The surface this nanobody covers is a helical patch on a thiamine-binding protein domain-containing protein from Alphaproteobacteria. Two stretches of helix contribute alanines, valines and leucines, along with a serine and the charged side chains of lysine, arginine and glutamate.

The target sequence: MKVELIIPALDNDGSDNSAVIEAAIKSFCKLYGGATVYEASGYWVNDAGHLYEDAVKVLVSAATKKEEAKEQLRGLAREVLAVTDQEAVFLSVGGEAEIIE

The starting nanobody: EVQLLESGGGLVQPGGSLRLSCAASGFTISKNAMSWVRQAPGKGPEWVSAIDHRGGTTDYADSVKGRFTISRDNSKNTLYLQMNSLRAEDTAVYYCAKDIFLYSLDGDYRGQGTLVTVSS

Every structure and outcome here is a computed prediction, and none has been measured. Numbering runs sequentially along each chain, without an antibody scheme. All mutations are in the binder, and each mutant is built from and compared with the incumbent, the best design so far.

Carrying lysine 31 to phenylalanine, the modelled complex appears far less stable than the starting one. Lys31, in the CDR1 loop, only grazes the target's Ala82 and Val83, and with phenylalanine there the binder cannot be placed reliably. A rigid ring may fit this edge less easily than a flexible, charged chain. Lys31 stays.

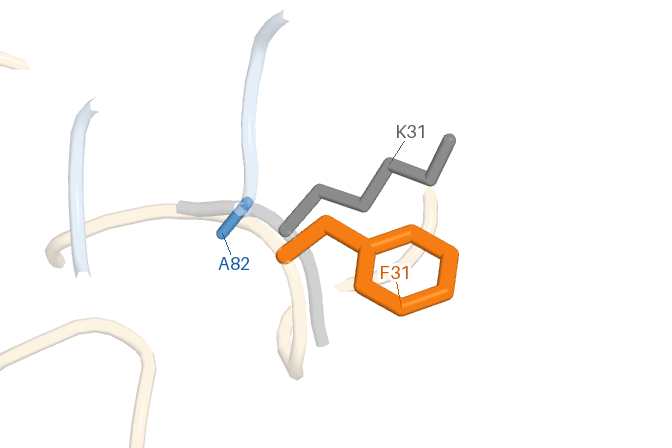
Lysine 31 to phenylalanine is laid onto the earlier pose, with the old side chain in gray, the new one in orange and the target's Ala82 in blue. Throughout, dashed lines are the polar contacts of just the one model drawn; the text counts only contacts that most of the models share.

Here's the takeaway for asparagine 32 to tyrosine together with leucine 102 to isoleucine: predicted binding improves. In CDR3, Ile102 keeps the backbone hydrogen bond to the target's Glu79 and adds packing against it. Position 32 has no steady contact before or after, while the binder's His53 trades the target's Arg78 for Val83. This comparison cannot divide the credit, and both mutations enter the new incumbent.

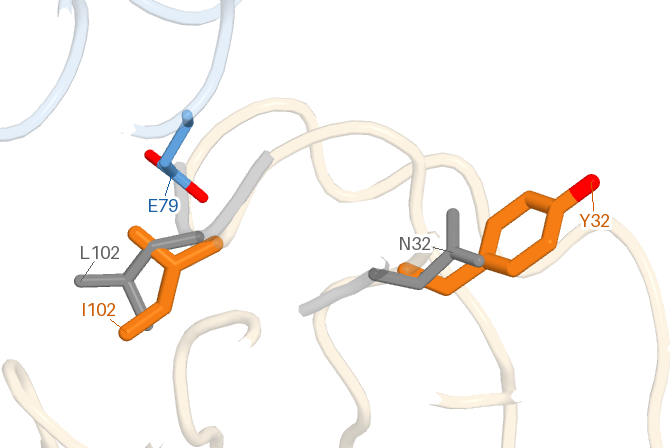
Asparagine 32 to tyrosine and leucine 102 to isoleucine are shown with the target's Glu79.

If alanine 33 is changed to phenylalanine, binding is expected to weaken sharply. Ala33, in CDR1, just brushes the target's Glu79, and the mutant has no dependable docked arrangement. There is probably room for a methyl group here but not for a ring, so alanine remains.

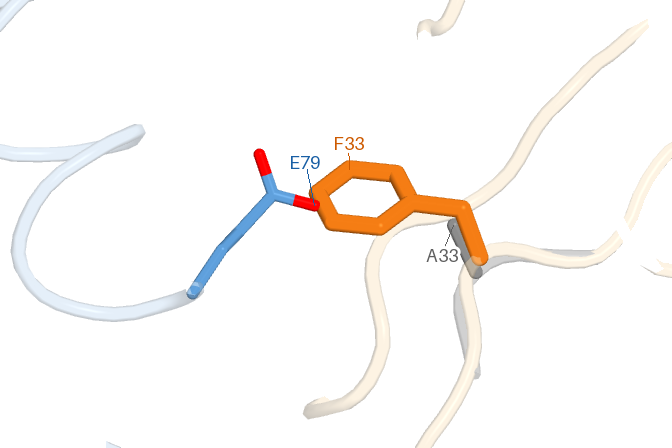
Alanine 33 to phenylalanine is laid onto the earlier pose beside the target's Glu79.

Leucine 105 to asparagine is predicted to favor complex formation. Neither side chain makes lasting contact from this CDR3 position, but the binder's Tyr32 now rests on the target's Val83, and His53 of the binder shifts from Val83 back to Arg78. The benefit may be indirect, through the way the loops settle. Asn105 is carried forward.

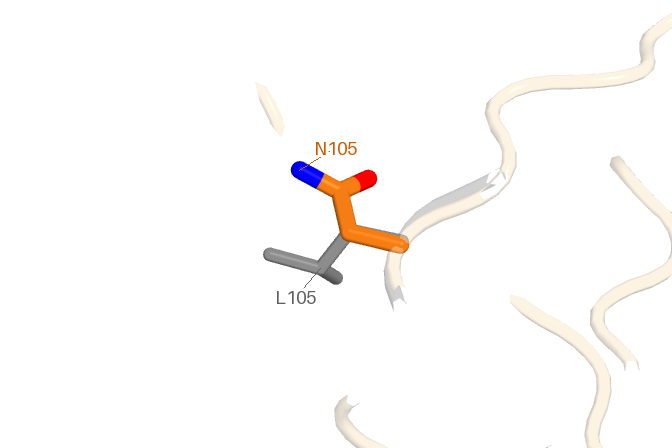
Leucine 105 to asparagine is shown with no target residue close enough to draw.

In predicted binding, the isoleucine 102 to arginine mutant falls far below the incumbent. Ile102 lies against the target's Glu79 and bonds to it through the backbone. Arginine could in principle pair with that glutamate, yet no convincing complex emerges, perhaps because the long side chain cannot fit while the backbone stays in place. Ile102 is kept.

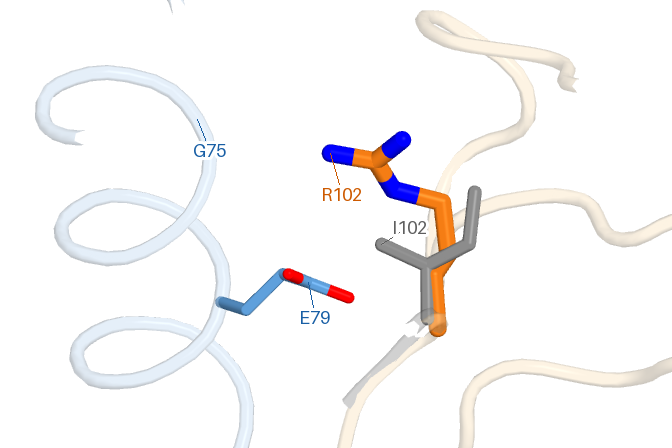
Isoleucine 102 to arginine is shown with the target's Gly75 and Glu79.

Following histidine 53 to arginine, the nanobody is predicted to bind much more weakly. His53, in CDR2, lies across the target's Arg78, Glu79 and Ala82, whereas the mutant's placement is uncertain. Extra length and a positive charge beside Arg78 are plausible causes. The incumbent stands.

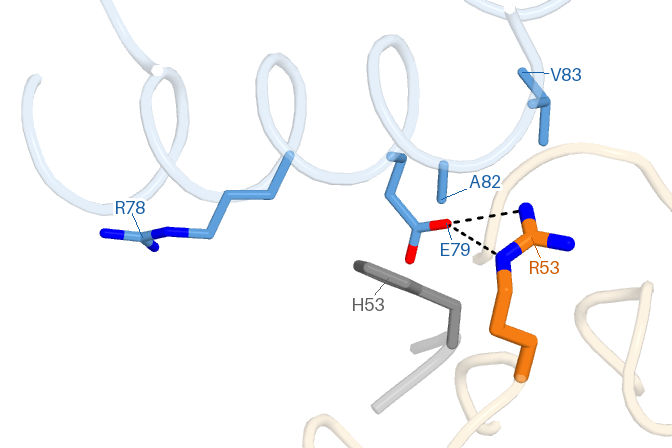
Histidine 53 to arginine is shown with the target's Arg78, Glu79, Ala82 and Val83.

With tyrosine 103 changed to methionine, the computed complex looks much less stable than the incumbent's. Tyr103, in CDR3, covers the target's Ser27, Lys30 and Leu31, and methionine leaves the binder without a well-defined position. A flexible chain is probably a poor substitute for a broad, flat ring. Tyr103 stays.

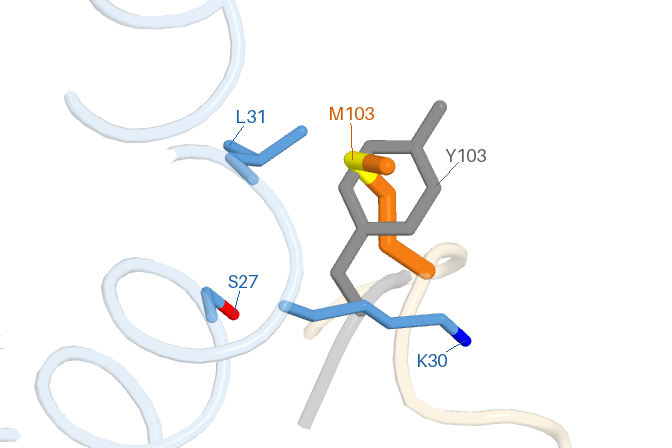
Tyrosine 103 to methionine is shown with the target's Ser27, Lys30 and Leu31.

The takeaway for isoleucine 100 to leucine is that predicted binding holds about steady. Both of these CDR3 side chains sit on the target's Ala19 and Ala23. Leucine also reaches Val83, but the binder's Asp106 loses its salt bridge to the target's Lys26. Gain and loss may roughly cancel, and the incumbent keeps Ile100.

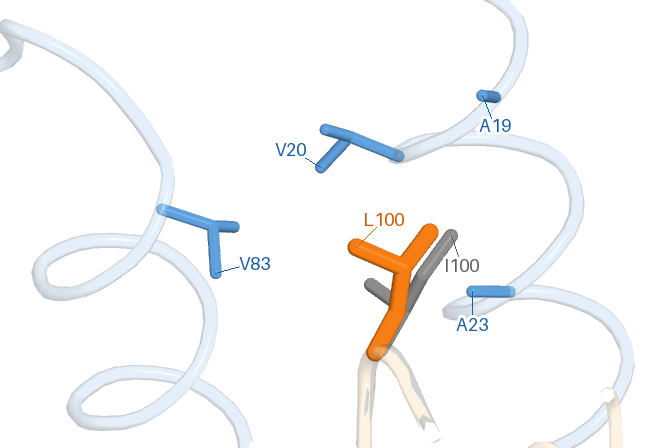
Isoleucine 100 to leucine is shown with the target's Ala19, Val20, Ala23 and Val83.

If isoleucine 29 becomes phenylalanine, binding is expected to improve. Neither residue steadily touches the target, but the binder's nearby Lys31 now settles against the target's Ala82. The larger side chain may support CDR1 from within, nudging the loop toward the helix. Phe29 joins the incumbent.

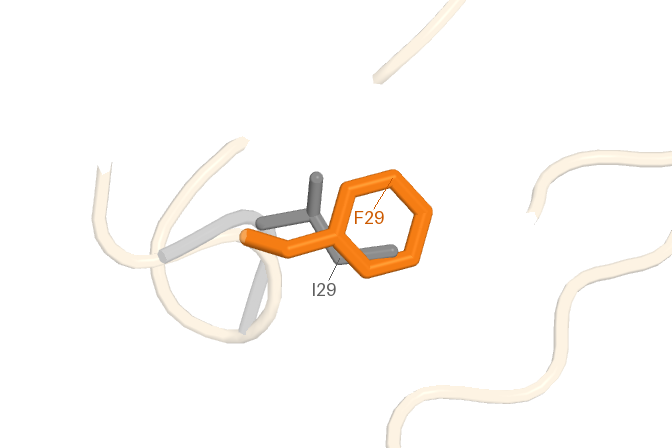
Isoleucine 29 to phenylalanine is shown with no target residue in drawing range.

Aspartate 59 to glycine is predicted to disfavor complex formation. Asp59, in CDR2, makes glancing contact with the target's Lys30, and glycine loses even that. Removing a negative charge near the lysine may cost some attraction, or glycine may loosen the backbone. Asp59 is retained.

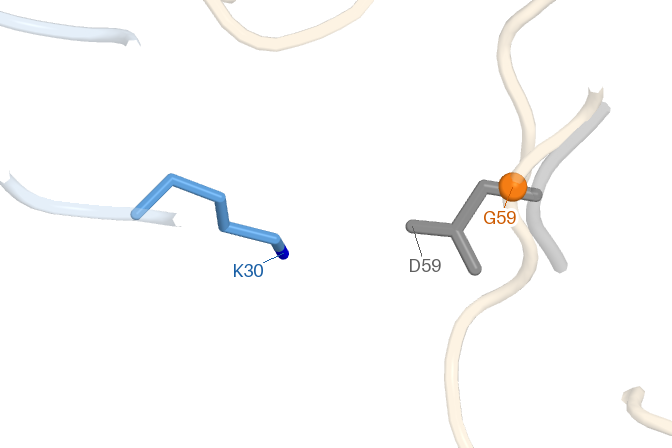
Aspartate 59 to glycine is shown with the target's Lys30.

The mutant combining phenylalanine 101 to histidine with serine 104 to glutamine badly underperforms the incumbent in computed binding. In CDR3, Phe101 nestles among the target's Val20, Ala23, Ala24, Leu76, Glu79, Val80 and Val83, while the binder's Ser104 meets Ala23. The double mutant finds no reliable fit. A polar ring may be unwelcome in this mostly hydrophobic pocket, or glutamine may crowd the helix, but the effects cannot be separated. Neither mutation is kept.

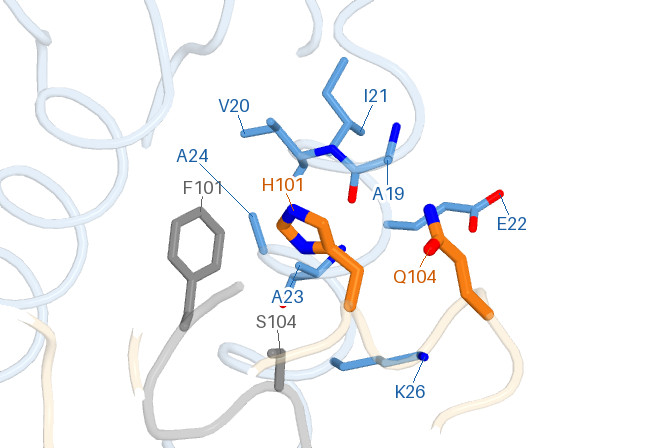
Phenylalanine 101 to histidine and serine 104 to glutamine are laid onto the earlier pose, near target residues including Val20, Ala23 and Ala24.

Following tyrosine 103 to phenylalanine, the nanobody is predicted to bind about as strongly as before. The ring still covers the target's Ser27, Lys30 and Leu31. Set beside the methionine result, this suggests that the aromatic ring matters and the hydroxyl adds little. The incumbent keeps its tyrosine.

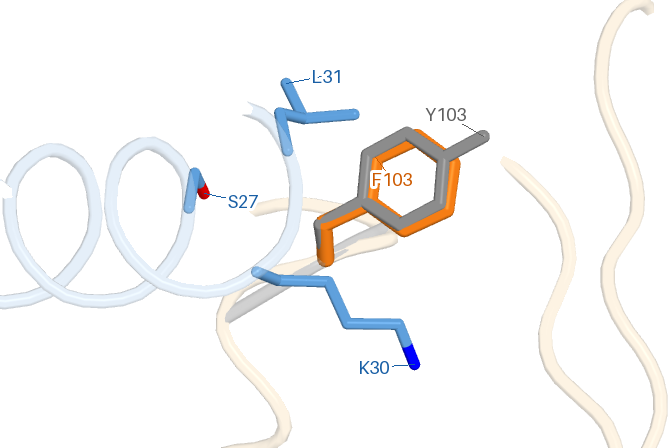
Tyrosine 103 to phenylalanine is shown with the target's Ser27, Lys30 and Leu31.

Carrying aspartate 52 to histidine and phenylalanine 101 to isoleucine, the modelled complex appears far less stable than the incumbent's. Asp52, in CDR2, only skims the target's Glu79, whereas the binder's Phe101 fills the space between the helices. With both replaced, the docking becomes uncertain. Either mutation could be responsible, and both are dropped.

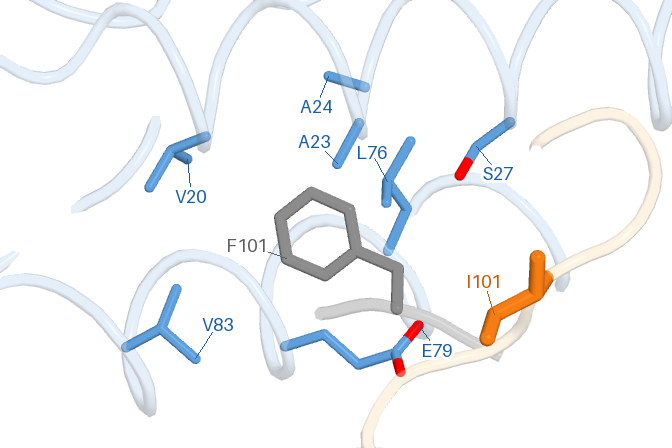
Phenylalanine 101 to isoleucine, from the double mutant, is laid onto the earlier pose among target residues including Val20, Leu76 and Glu79.

For histidine 53 to methionine, the takeaway is that predicted binding deteriorates. Methionine keeps contact with the target's Arg78 and Ala82 but loses Glu79. Histidine's compact, polar ring may suit that glutamate's surroundings better than the long chain of either methionine or arginine. His53 remains.

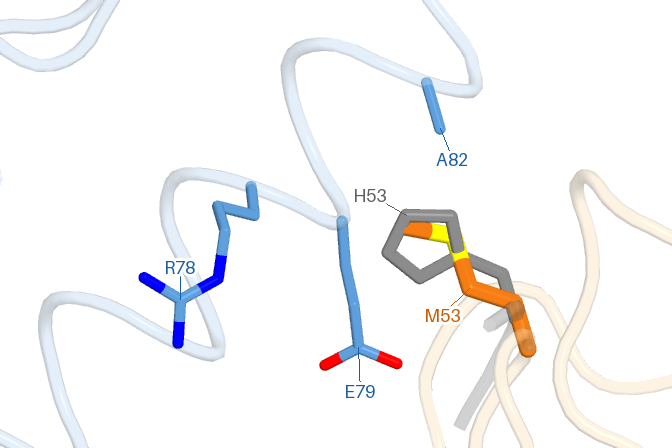
Histidine 53 to methionine is shown with the target's Arg78, Glu79 and Ala82.

If tyrosine 32 is returned to asparagine, binding is expected to weaken. The shorter side chain gives up contact with the target's Val83, and the binder's Arg54 ends up near the target's Arg78, putting positive charges together. This reversal isolates a contribution from Tyr32 in the current design, probably through its ring covering the valine. Tyrosine stays.

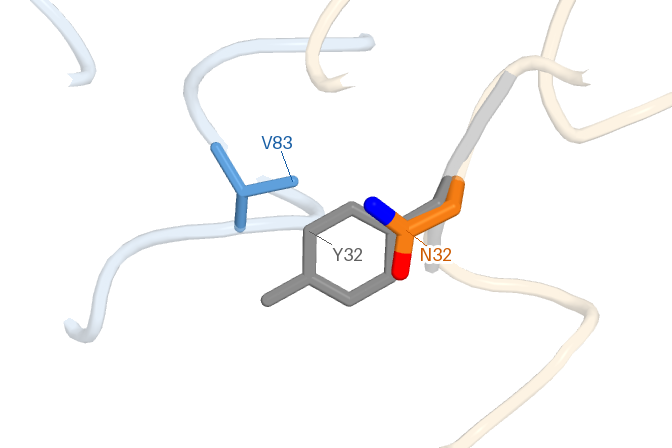
Tyrosine 32 to asparagine is shown with the target's Val83.

Phenylalanine 101 to isoleucine, on its own, is predicted to strongly disfavor complex formation. Phenylalanine spans the target's helices, from Val20 and Ala24 across to Leu76 and Val80, while isoleucine yields no trustworthy bound structure. Hydrophobicity alone seems insufficient, and the pocket probably needs the ring's reach and shape. Phe101 is kept.

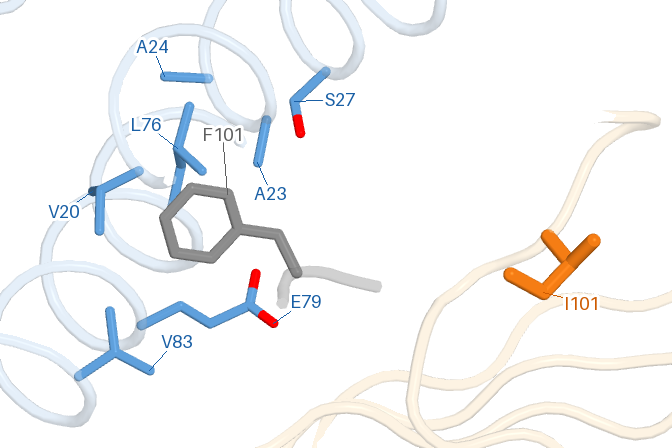
Phenylalanine 101 to isoleucine is laid onto the earlier pose among target residues including Val20, Ala24, Leu76 and Val83.

The aspartate 52 to asparagine mutant trails the incumbent by a wide margin in predicted binding. Asp52 has only marginal contact with the target's Glu79, and removing a like charge might seem helpful, yet the mutant cannot be docked with any certainty. The contacts do not explain this result. Asp52 stays.

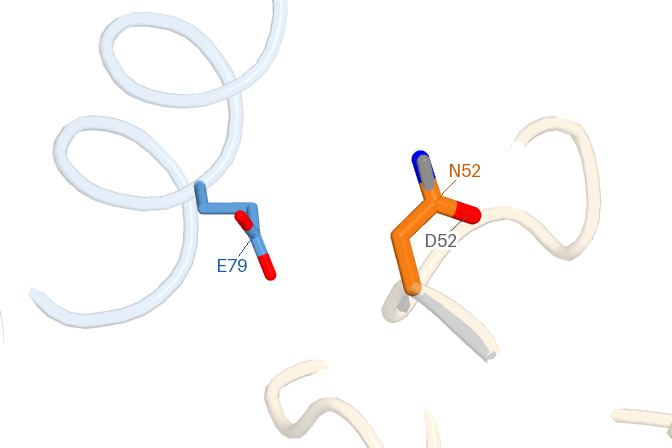
Aspartate 52 to asparagine is laid onto the earlier pose beside the target's Glu79.

The best design overall carries isoleucine 29 to phenylalanine, asparagine 32 to tyrosine, leucine 102 to isoleucine and leucine 105 to asparagine. Its predicted binding is far better than the starting nanobody's, and its interface is modelled with confidence.

Its sequence: EVQLLESGGGLVQPGGSLRLSCAASGFTFSKYAMSWVRQAPGKGPEWVSAIDHRGGTTDYADSVKGRFTISRDNSKNTLYLQMNSLRAEDTAVYYCAKDIFIYSNDGDYRGQGTLVTVSS

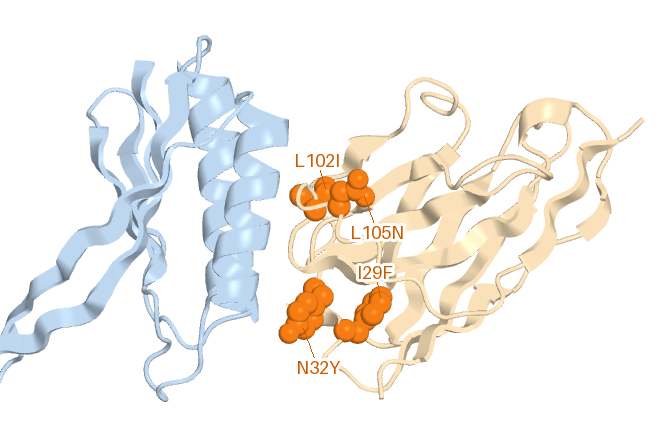
The whole final complex shows the target in pale blue and the binder in pale orange, with side chains that differ from the start as orange spheres.

Against this target, the predictions favor a binder whose CDR3 carries the interface. Phe101 sits between the helices, an aromatic ring at 103 covers the target's Ser27, Lys30 and Leu31, and isoleucine or leucine at 100 rests on the target's Ala19 and Ala23. The binder's Ile102 supplies a backbone hydrogen bond to the target's Glu79, and its Asp106 pairs with the target's Lys26.

Around that center, they favor the binder's Lys31, Tyr32 and His53 along the target helix running from Arg78 to Val83, with a small residue at 33 and aspartates at 52 and 59. The binder's Phe29 and Asn105 appear to help without steady contact of their own. The changes they disfavor are bulky rings at 31 or 33, arginine at 53 or 102, methionine at 53, and the loss of either aspartate or of the aromatic rings at 32, 101 and 103.